# Fitting an antibody to an elongation factor-like protein

The target is a translation elongation factor-like protein from Anaerolineaceae, possibly a single domain of it. The site spans strands and loops that mix hydrophobic, polar and charged side chains, and the binder is an antibody Fv.

Target sequence: MEGKKVGEVVHYYDRISVAVIDVRGALKIGDTVHFLGHGSDFQQSISSMQIENEPILQANLGDMIALKTIKPVKRGTTLYVITD

Starting antibody: VH: EVQLQQSGAEVVRSGASVKLSCTASGFTISSYEMHWVKQRPEKGLEWIGWILPGRGAYYVPKFQGKATMTADTSSNTAYLQLSSLTSEDTAVYYCNALRDNFGNIYDYWGQGTLVTVSA VL: DIVMTQSQKFMSTSVGDRVSITCKASQNVYNFLAWYQQKPGQSPKLMIYSATSRYTGVPDRFTGSGSGTDFTLTISNMQSEDLADYFCQQHVIVTRTFGAGTKLELK

Backbone model:
Amino acid sequence: MEGKKVGEVVHYYDRISVAVIDVRGALKIGDTVHFLGHGSDFQQSISSMQIENEPILQANLGDMIALKTIKPVKRGTTLYVITD
Amino acid sequence: EVQLQQSGAEVVRSGASVKLSCTASGFTISSYEMHWVKQRPEKGLEWIGWILPGRGAYYVPKFQGKATMTADTSSNTAYLQLSSLTSEDTAVYYCNALRDNFGNIYDYWGQGTLVTVSA
Amino acid sequence: DIVMTQSQKFMSTSVGDRVSITCKASQNVYNFLAWYQQKPGQSPKLMIYSATSRYTGVPDRFTGSGSGTDFTLTISNMQSEDLADYFCQQHVIVTRTFGAGTKLELK
């Protein structure tokens, strides 16, 4: 893998296209993330993030965040931050 | 009863600075993205950036050094400061409060503040 | 930056008409697309978010459609209060960008 693992999908709300992510490494607004596994293999920019329905600029180990995704993702899908 | 009230029109000299305010009532800005948007008739709407009160801000690169966004949660007010003013800064500036609460969208706009830069 | 193009600057219409306003993105914005209405002397008002979802209080005669790069705002049974500028806006990346707008005018 060419990116750094930053989290794992623990739930997905299909109606609003929101993934709940258990964060295991730093990520921030403006990062490009790669969703990989369980049928997912795509990249997207982080344009917004939330903890407990409050907007945030960055997330760190132990945070549980909400992230709107461009495609549906399944529980267990891994997130990587792409460093180019 | 929800309102974003922006400060009044400004006429300022080229080279000076101006600080615009945007005060919320009916909600607390701490849970919102506080966006600023510049509008000129021939250039349309330009996004300056947003501030997350108490957490930080993001600026479009062209506005870094030109615009400074701050917020004071105790007065429920967001601010936009414009520095080194030129005629290109003459515009209406809007504040926009946006919240996505689990798919429930709250989108509020101030009335806009006209800034006119004189020579 | 992602460029949002609204090819029609002005559109002539009449009360009761069906009006379609188009917006094209320079790259895929998926459904991260909003439509705003702006009347003279007023601030923008959100009409459609997520390409197709009507904002609170928006009449059902306003319909957003499309995904990816091509988007349409349709007003069925156009009313006089619908005369305004309409702007699309993408937010798939952190830097938001707007279309130049389409102004609806009476014939």

Numbering is sequential along each chain. The heavy chain meets the target's Asn53 to Leu57 loop, plus Tyr13 and Ile16, while the light chain faces target Ser47 and Lys68 to Ile70. Each design mutates the best one so far, called the incumbent. All structures and binding effects here come from computation rather than experiment.

## The heavy chain along the target's Glu54 loop

If heavy p.Ser30Tyr goes in, is the complex more or less stable? More stable, the prediction says. In CDR-H1, serine and tyrosine alike only graze target Glu54. Elsewhere, light Ile93 settles against target Ser45, but nothing local explains the gain. Heavy Tyr30 is carried forward.

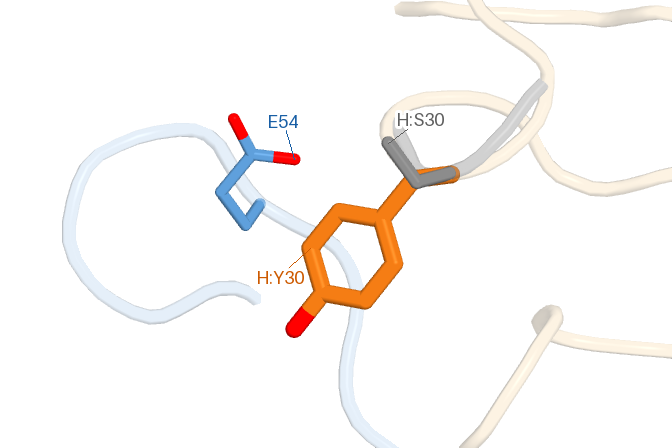
Heavy p.Ser30Tyr beside target Glu54, with the old side chain gray, the new one orange and the target blue. These views use one predicted model apiece and draw its polar contacts as dashes; the discussion ignores those that don't recur across predictions.

Would the heavy p.Trp50Asn + p.Arg55Lys variant bind less well than the incumbent? Yes, it is predicted to bind far less well. In CDR-H2, lysine preserves arginine's hydrogen bond to the backbone of target Pro55. Asparagine, however, loses tryptophan's packing against target Ile29 and Leu57. Uncovering that hydrophobic patch is the likelier cost, though the mutations are not separated.

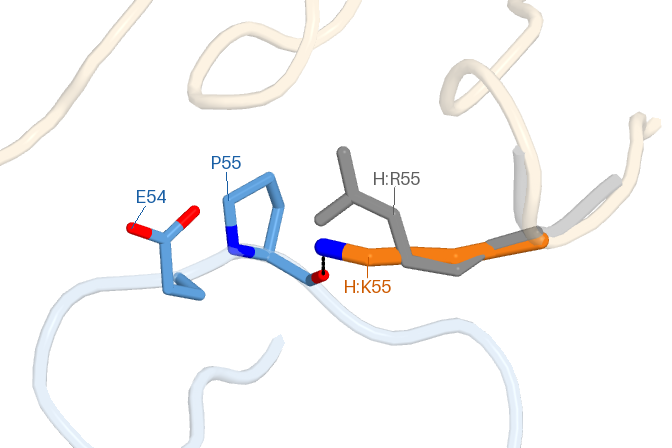
Heavy p.Arg55Lys with target Glu54 and Pro55.

## The light chain and neighboring heavy loops

Is light p.His91Thr + p.Arg96His likely to make the antibody stickier? No, it is expected to be less sticky. In CDR-L3, position 91 still hydrogen-bonds through its backbone to target Ser47, while position 96 loses a glancing contact with that serine. Such small differences leave the drop largely unexplained.

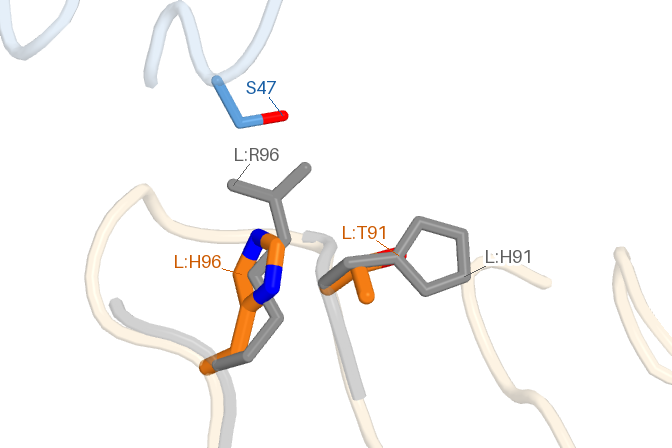
Light p.His91Thr + p.Arg96His around target Ser47.

Heavy p.Gly103Val + light p.Phe32Ile: keep or toss? Toss; predicted binding worsens. Light Phe32, in CDR-L1, lies across target Lys68, Thr69 and Ile70, and isoleucine holds none of them. In CDR-H3, valine loses glycine's faint touch on target Ile16, although heavy Phe102 gains contact with target Val18, Gln50 and Ala66. Either mutation could be responsible.

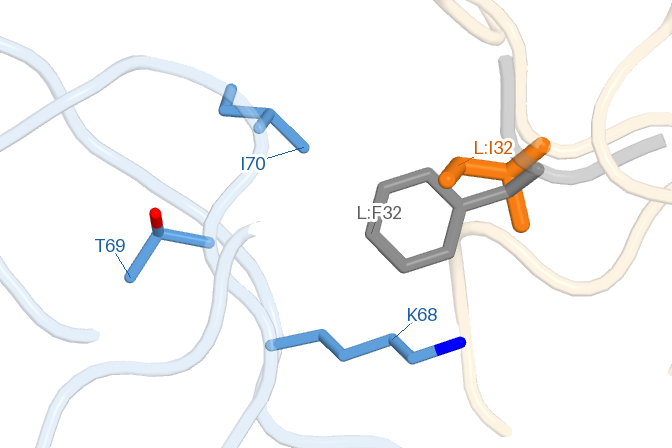
Light p.Phe32Ile with target Lys68, Thr69 and Ile70.

Tighter or looser binding after light p.Ser53Thr? Neither, as modelled. This CDR-L2 position has no lasting contact with the target in either form. Light Ile93 slips off target Ser45 at no apparent cost, and the incumbent stays.

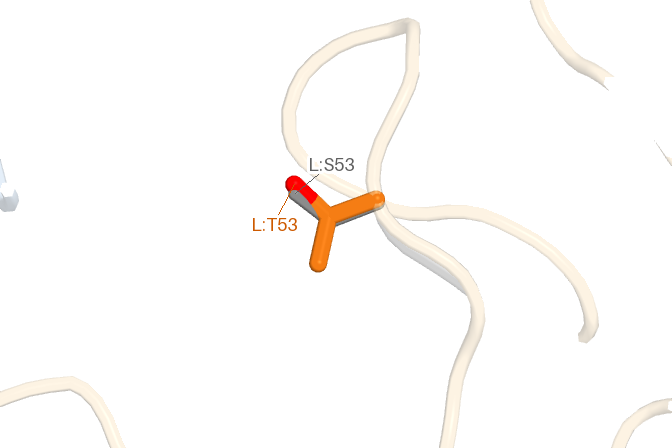
Light p.Ser53Thr, with no target residue near enough to draw.

With heavy p.Gly103Ser, is the complex more or less stable? It is computed to be less stable. The brush with target Ile16 disappears, and heavy Phe102 again picks up target Val18, Gln50 and Ala66. Glycine permits backbone shapes that other residues resist, so even a small side chain may bend CDR-H3 unfavorably.

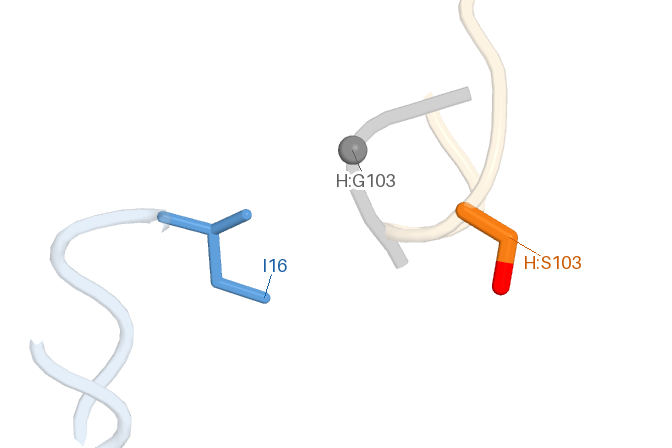
Heavy p.Gly103Ser near target Ile16.

Would heavy p.Tyr32Leu + p.Phe102Met bind less well than the incumbent? Yes, less well in the prediction. Heavy position 32 skims target Pro55 either way. In the incumbent, heavy Phe102 rests against target Tyr13 and Asn53, and its backbone hydrogen-bonds to target Arg15. Methionine keeps target Tyr13 and reaches Ile16 but gives up the others, suggesting that a rigid ring fits better than a flexible chain.

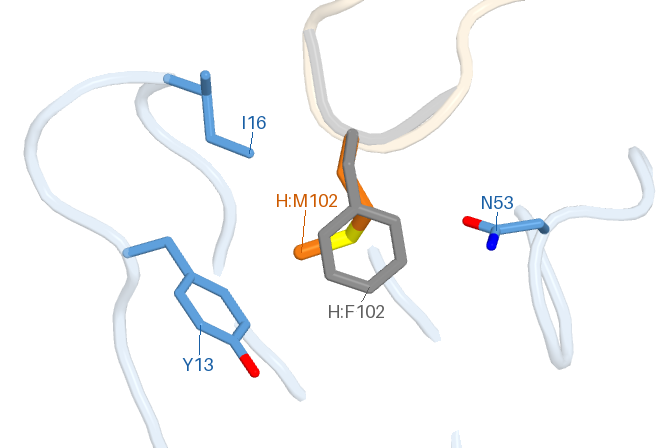
Heavy p.Phe102Met among target Tyr13, Ile16 and Asn53.

Is light p.Ser50Asn likely to make the antibody stickier? No, predicted binding is unchanged. In CDR-L2, asparagine turns a marginal contact with target Lys68 into a hydrogen bond. That bond may merely replace one with water, and the mutation is not adopted.

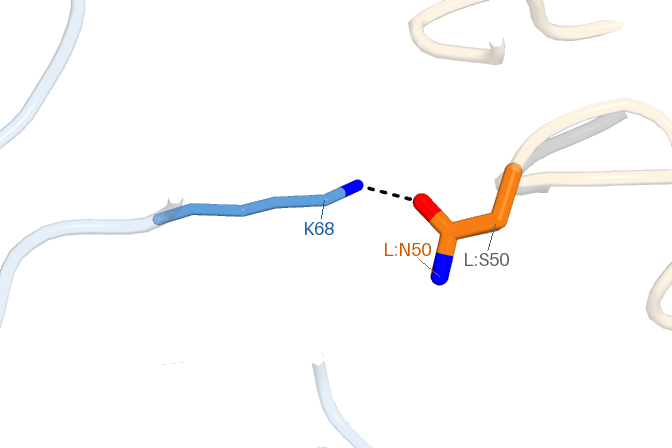
Light p.Ser50Asn beside target Lys68.

Light p.Phe32Arg: keep or toss? Toss; modelled binding worsens. Arginine trades the ring's packing on target Lys68, Thr69 and Ile70 for a hydrogen bond to the backbone of Thr69, and light His91 loses its bond to target Ser47. A polar link seems a poor substitute for a broad flat surface, and positive charge near the target's lysine may add to the cost.

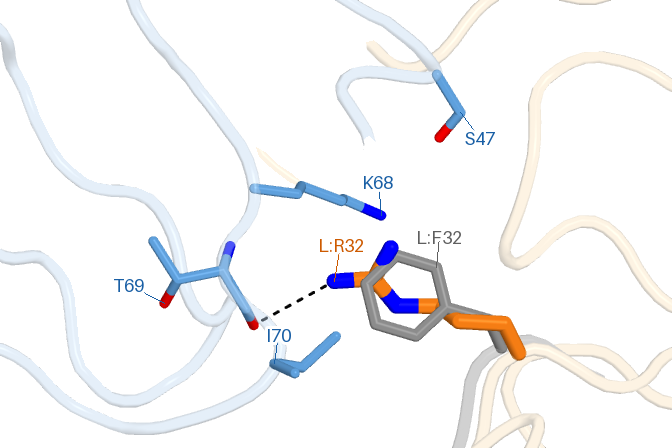
Light p.Phe32Arg with target Ser47, Lys68, Thr69 and Ile70.

## CDR-H3 and its surroundings

Tighter or looser after heavy p.Gly103Arg? Looser, by prediction. Arginine gives up glycine's slight contact with target Ile16 and finds no steady partner. Heavy Phe102 gains target Val18 and Gln50, and light Val94 gains target Gly30, but light Phe32 loses target Thr69. As with serine, the loop's shape may depend on having no side chain here.

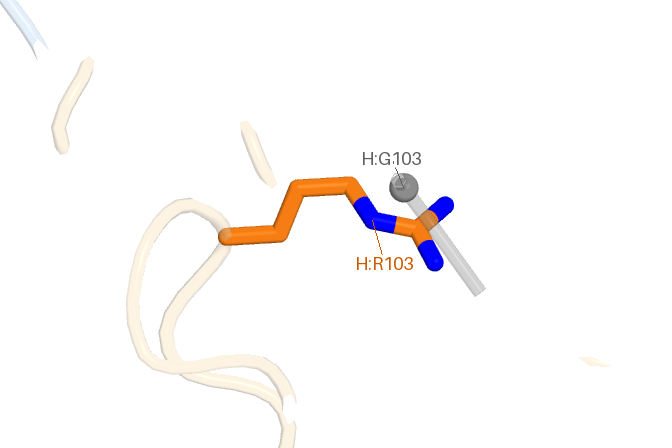
Heavy p.Gly103Arg, with the old binder laid onto the new pose and no target residue close enough to draw.

If heavy p.Arg99Tyr + light p.Ile93Val go in, is the complex more or less stable? Far less stable, as computed. Heavy Arg99 forms a salt bridge with target Glu54, whereas neutral tyrosine leans on target Asn53 and hydrogen-bonds to its backbone. In CDR-L3, isoleucine's packing on target Ser45 fades to valine's weak contacts with Ser45 and Ser47. The lost charge pair is the leading suspect, though both mutations may contribute.

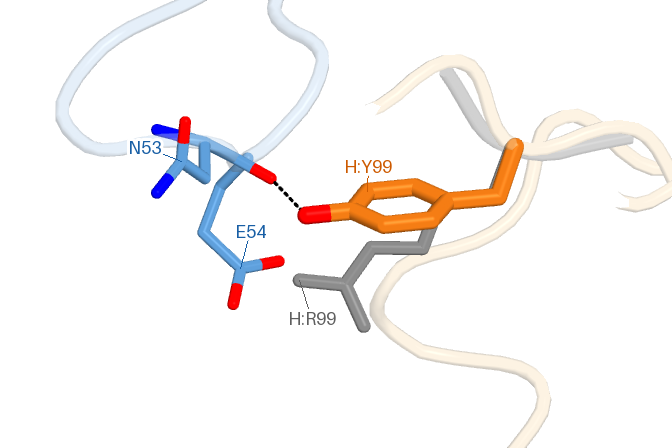
Heavy p.Arg99Tyr with target Asn53 and Glu54.

Would heavy p.Ser31Thr + p.Asp100Tyr bind less well than the incumbent? Yes, the expected loss is large. Threonine presses against target Glu54 without serine's hydrogen bond, and heavy Arg99 loses its salt bridge to the same glutamate. Tyrosine retains the backbone bond to target Gln50 but removes a negative charge, while heavy Asn101 gains packing on target Asn53. Depriving the target's glutamate of polar partners plausibly outweighs that gain.

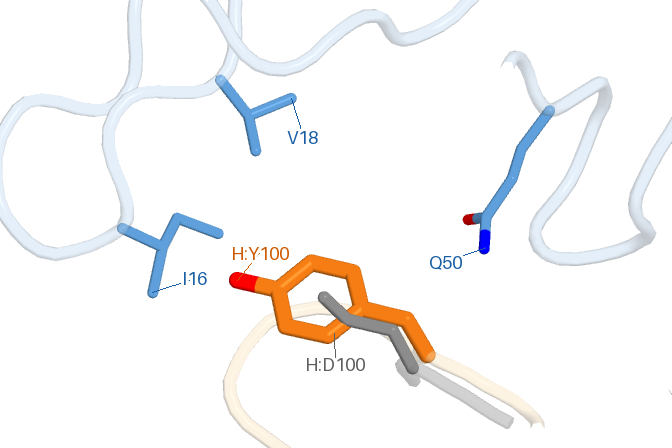
Heavy p.Asp100Tyr with target Ile16, Val18 and Gln50.

## The light chain around target Lys68 and Ile70

Is light p.Ser50Asn + p.Val92Leu likely to add stickiness? No, little change is predicted. Asparagine again hydrogen-bonds to target Lys68. In CDR-L3, valine grazes target Ser45, Ser47 and Ile70, whereas leucine bonds to Ser47 through its own backbone. Light Ile93 loses target Ser45, so the changes may cancel, and the incumbent stands.

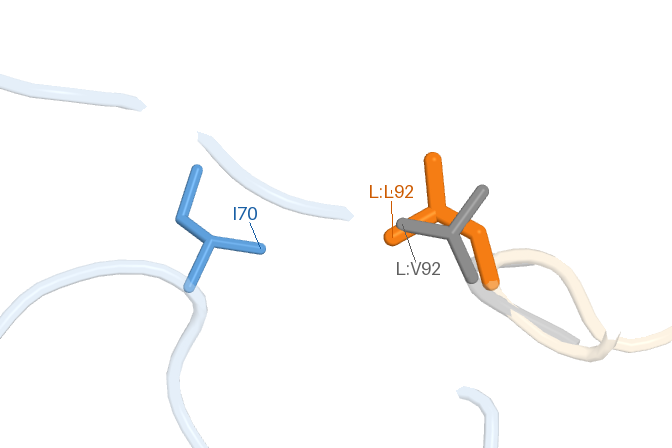
Light p.Val92Leu near target Ile70.

Light p.Asn31Phe + p.Val92Ile: keep or toss? Keep; predicted binding improves. In CDR-L1, asparagine makes no lasting contact, but phenylalanine nestles against target Ser17, Lys68 and Ile70. Isoleucine only skims the same residues as valine. The ring probably supplies the gain by covering the nonpolar parts of the target's lysine and isoleucine, although it is never tested alone. Both mutations join the incumbent.

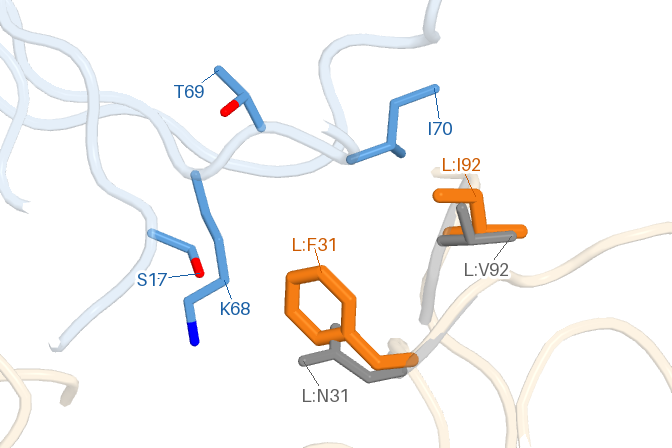
Light p.Asn31Phe + p.Val92Ile with target Ser17, Lys68, Thr69 and Ile70.

Tighter or looser after light p.Phe31Asn + p.Phe32Glu? Looser, as modelled. The restored asparagine lets go of the target, and glutamate hardly reaches target Lys68, so the packing of both rings vanishes. Light Ser50 gains a hydrogen bond to that lysine, but heavy Asp100 loses its salt bridge to it. A complementary charge apparently cannot replace the aromatic cover.

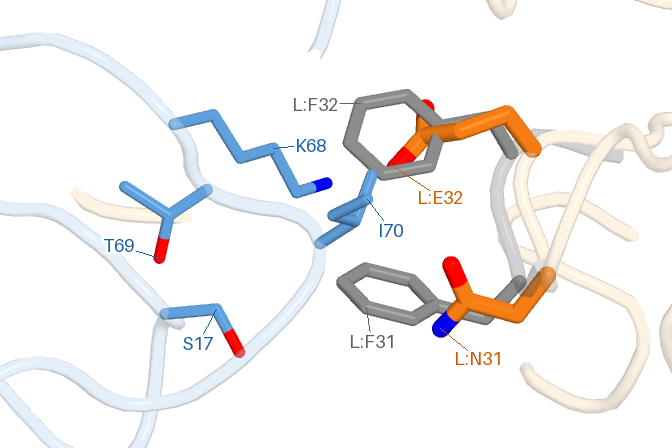
Light p.Phe31Asn + p.Phe32Glu with target Ser17, Lys68, Thr69 and Ile70.

## The whole interface

The best design carries heavy p.Ser30Tyr and light p.Asn31Phe + p.Val92Ile, and is predicted to bind better than the starting antibody, with a confidently modelled interface.

Its sequence: VH: EVQLQQSGAEVVRSGASVKLSCTASGFTIYSYEMHWVKQRPEKGLEWIGWILPGRGAYYVPKFQGKATMTADTSSNTAYLQLSSLTSEDTAVYYCNALRDNFGNIYDYWGQGTLVTVSA VL: DIVMTQSQKFMSTSVGDRVSITCKASQNVYFFLAWYQQKPGQSPKLMIYSATSRYTGVPDRFTGSGSGTDFTLTISNMQSEDLADYFCQQHIIVTRTFGAGTKLELK

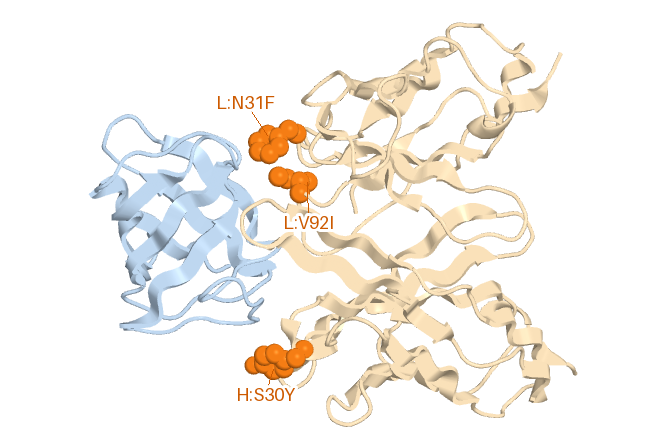
The final complex, with the target pale blue, the antibody pale orange and side chains that differ from the start as orange spheres.

The predictions favor aromatic cover on the target's hydrophobic patches: light Tyr30, Phe31 and Phe32 around target Lys68 to Ile70, heavy Trp50 on target Ile29 and Leu57, and heavy Phe102 on target Tyr13 and Ile16. Heavy Leu52 and light Val94 add nonpolar packing, though neither is varied.

They also favor specific partners for the target's charges: heavy Arg99 and Ser31 for target Glu54, and heavy Asp100 for target Lys68. Much of this evidence comes from paired mutations, so individual roles remain inferred.

The changes they discourage are replacing those rings, disturbing the partners of target Glu54, and adding a side chain at heavy Gly103. Extra hydrogen bonds bring no clear predicted benefit here; the more promising move is to lay a ring on nearby nonpolar surface while leaving the existing charge pairs intact.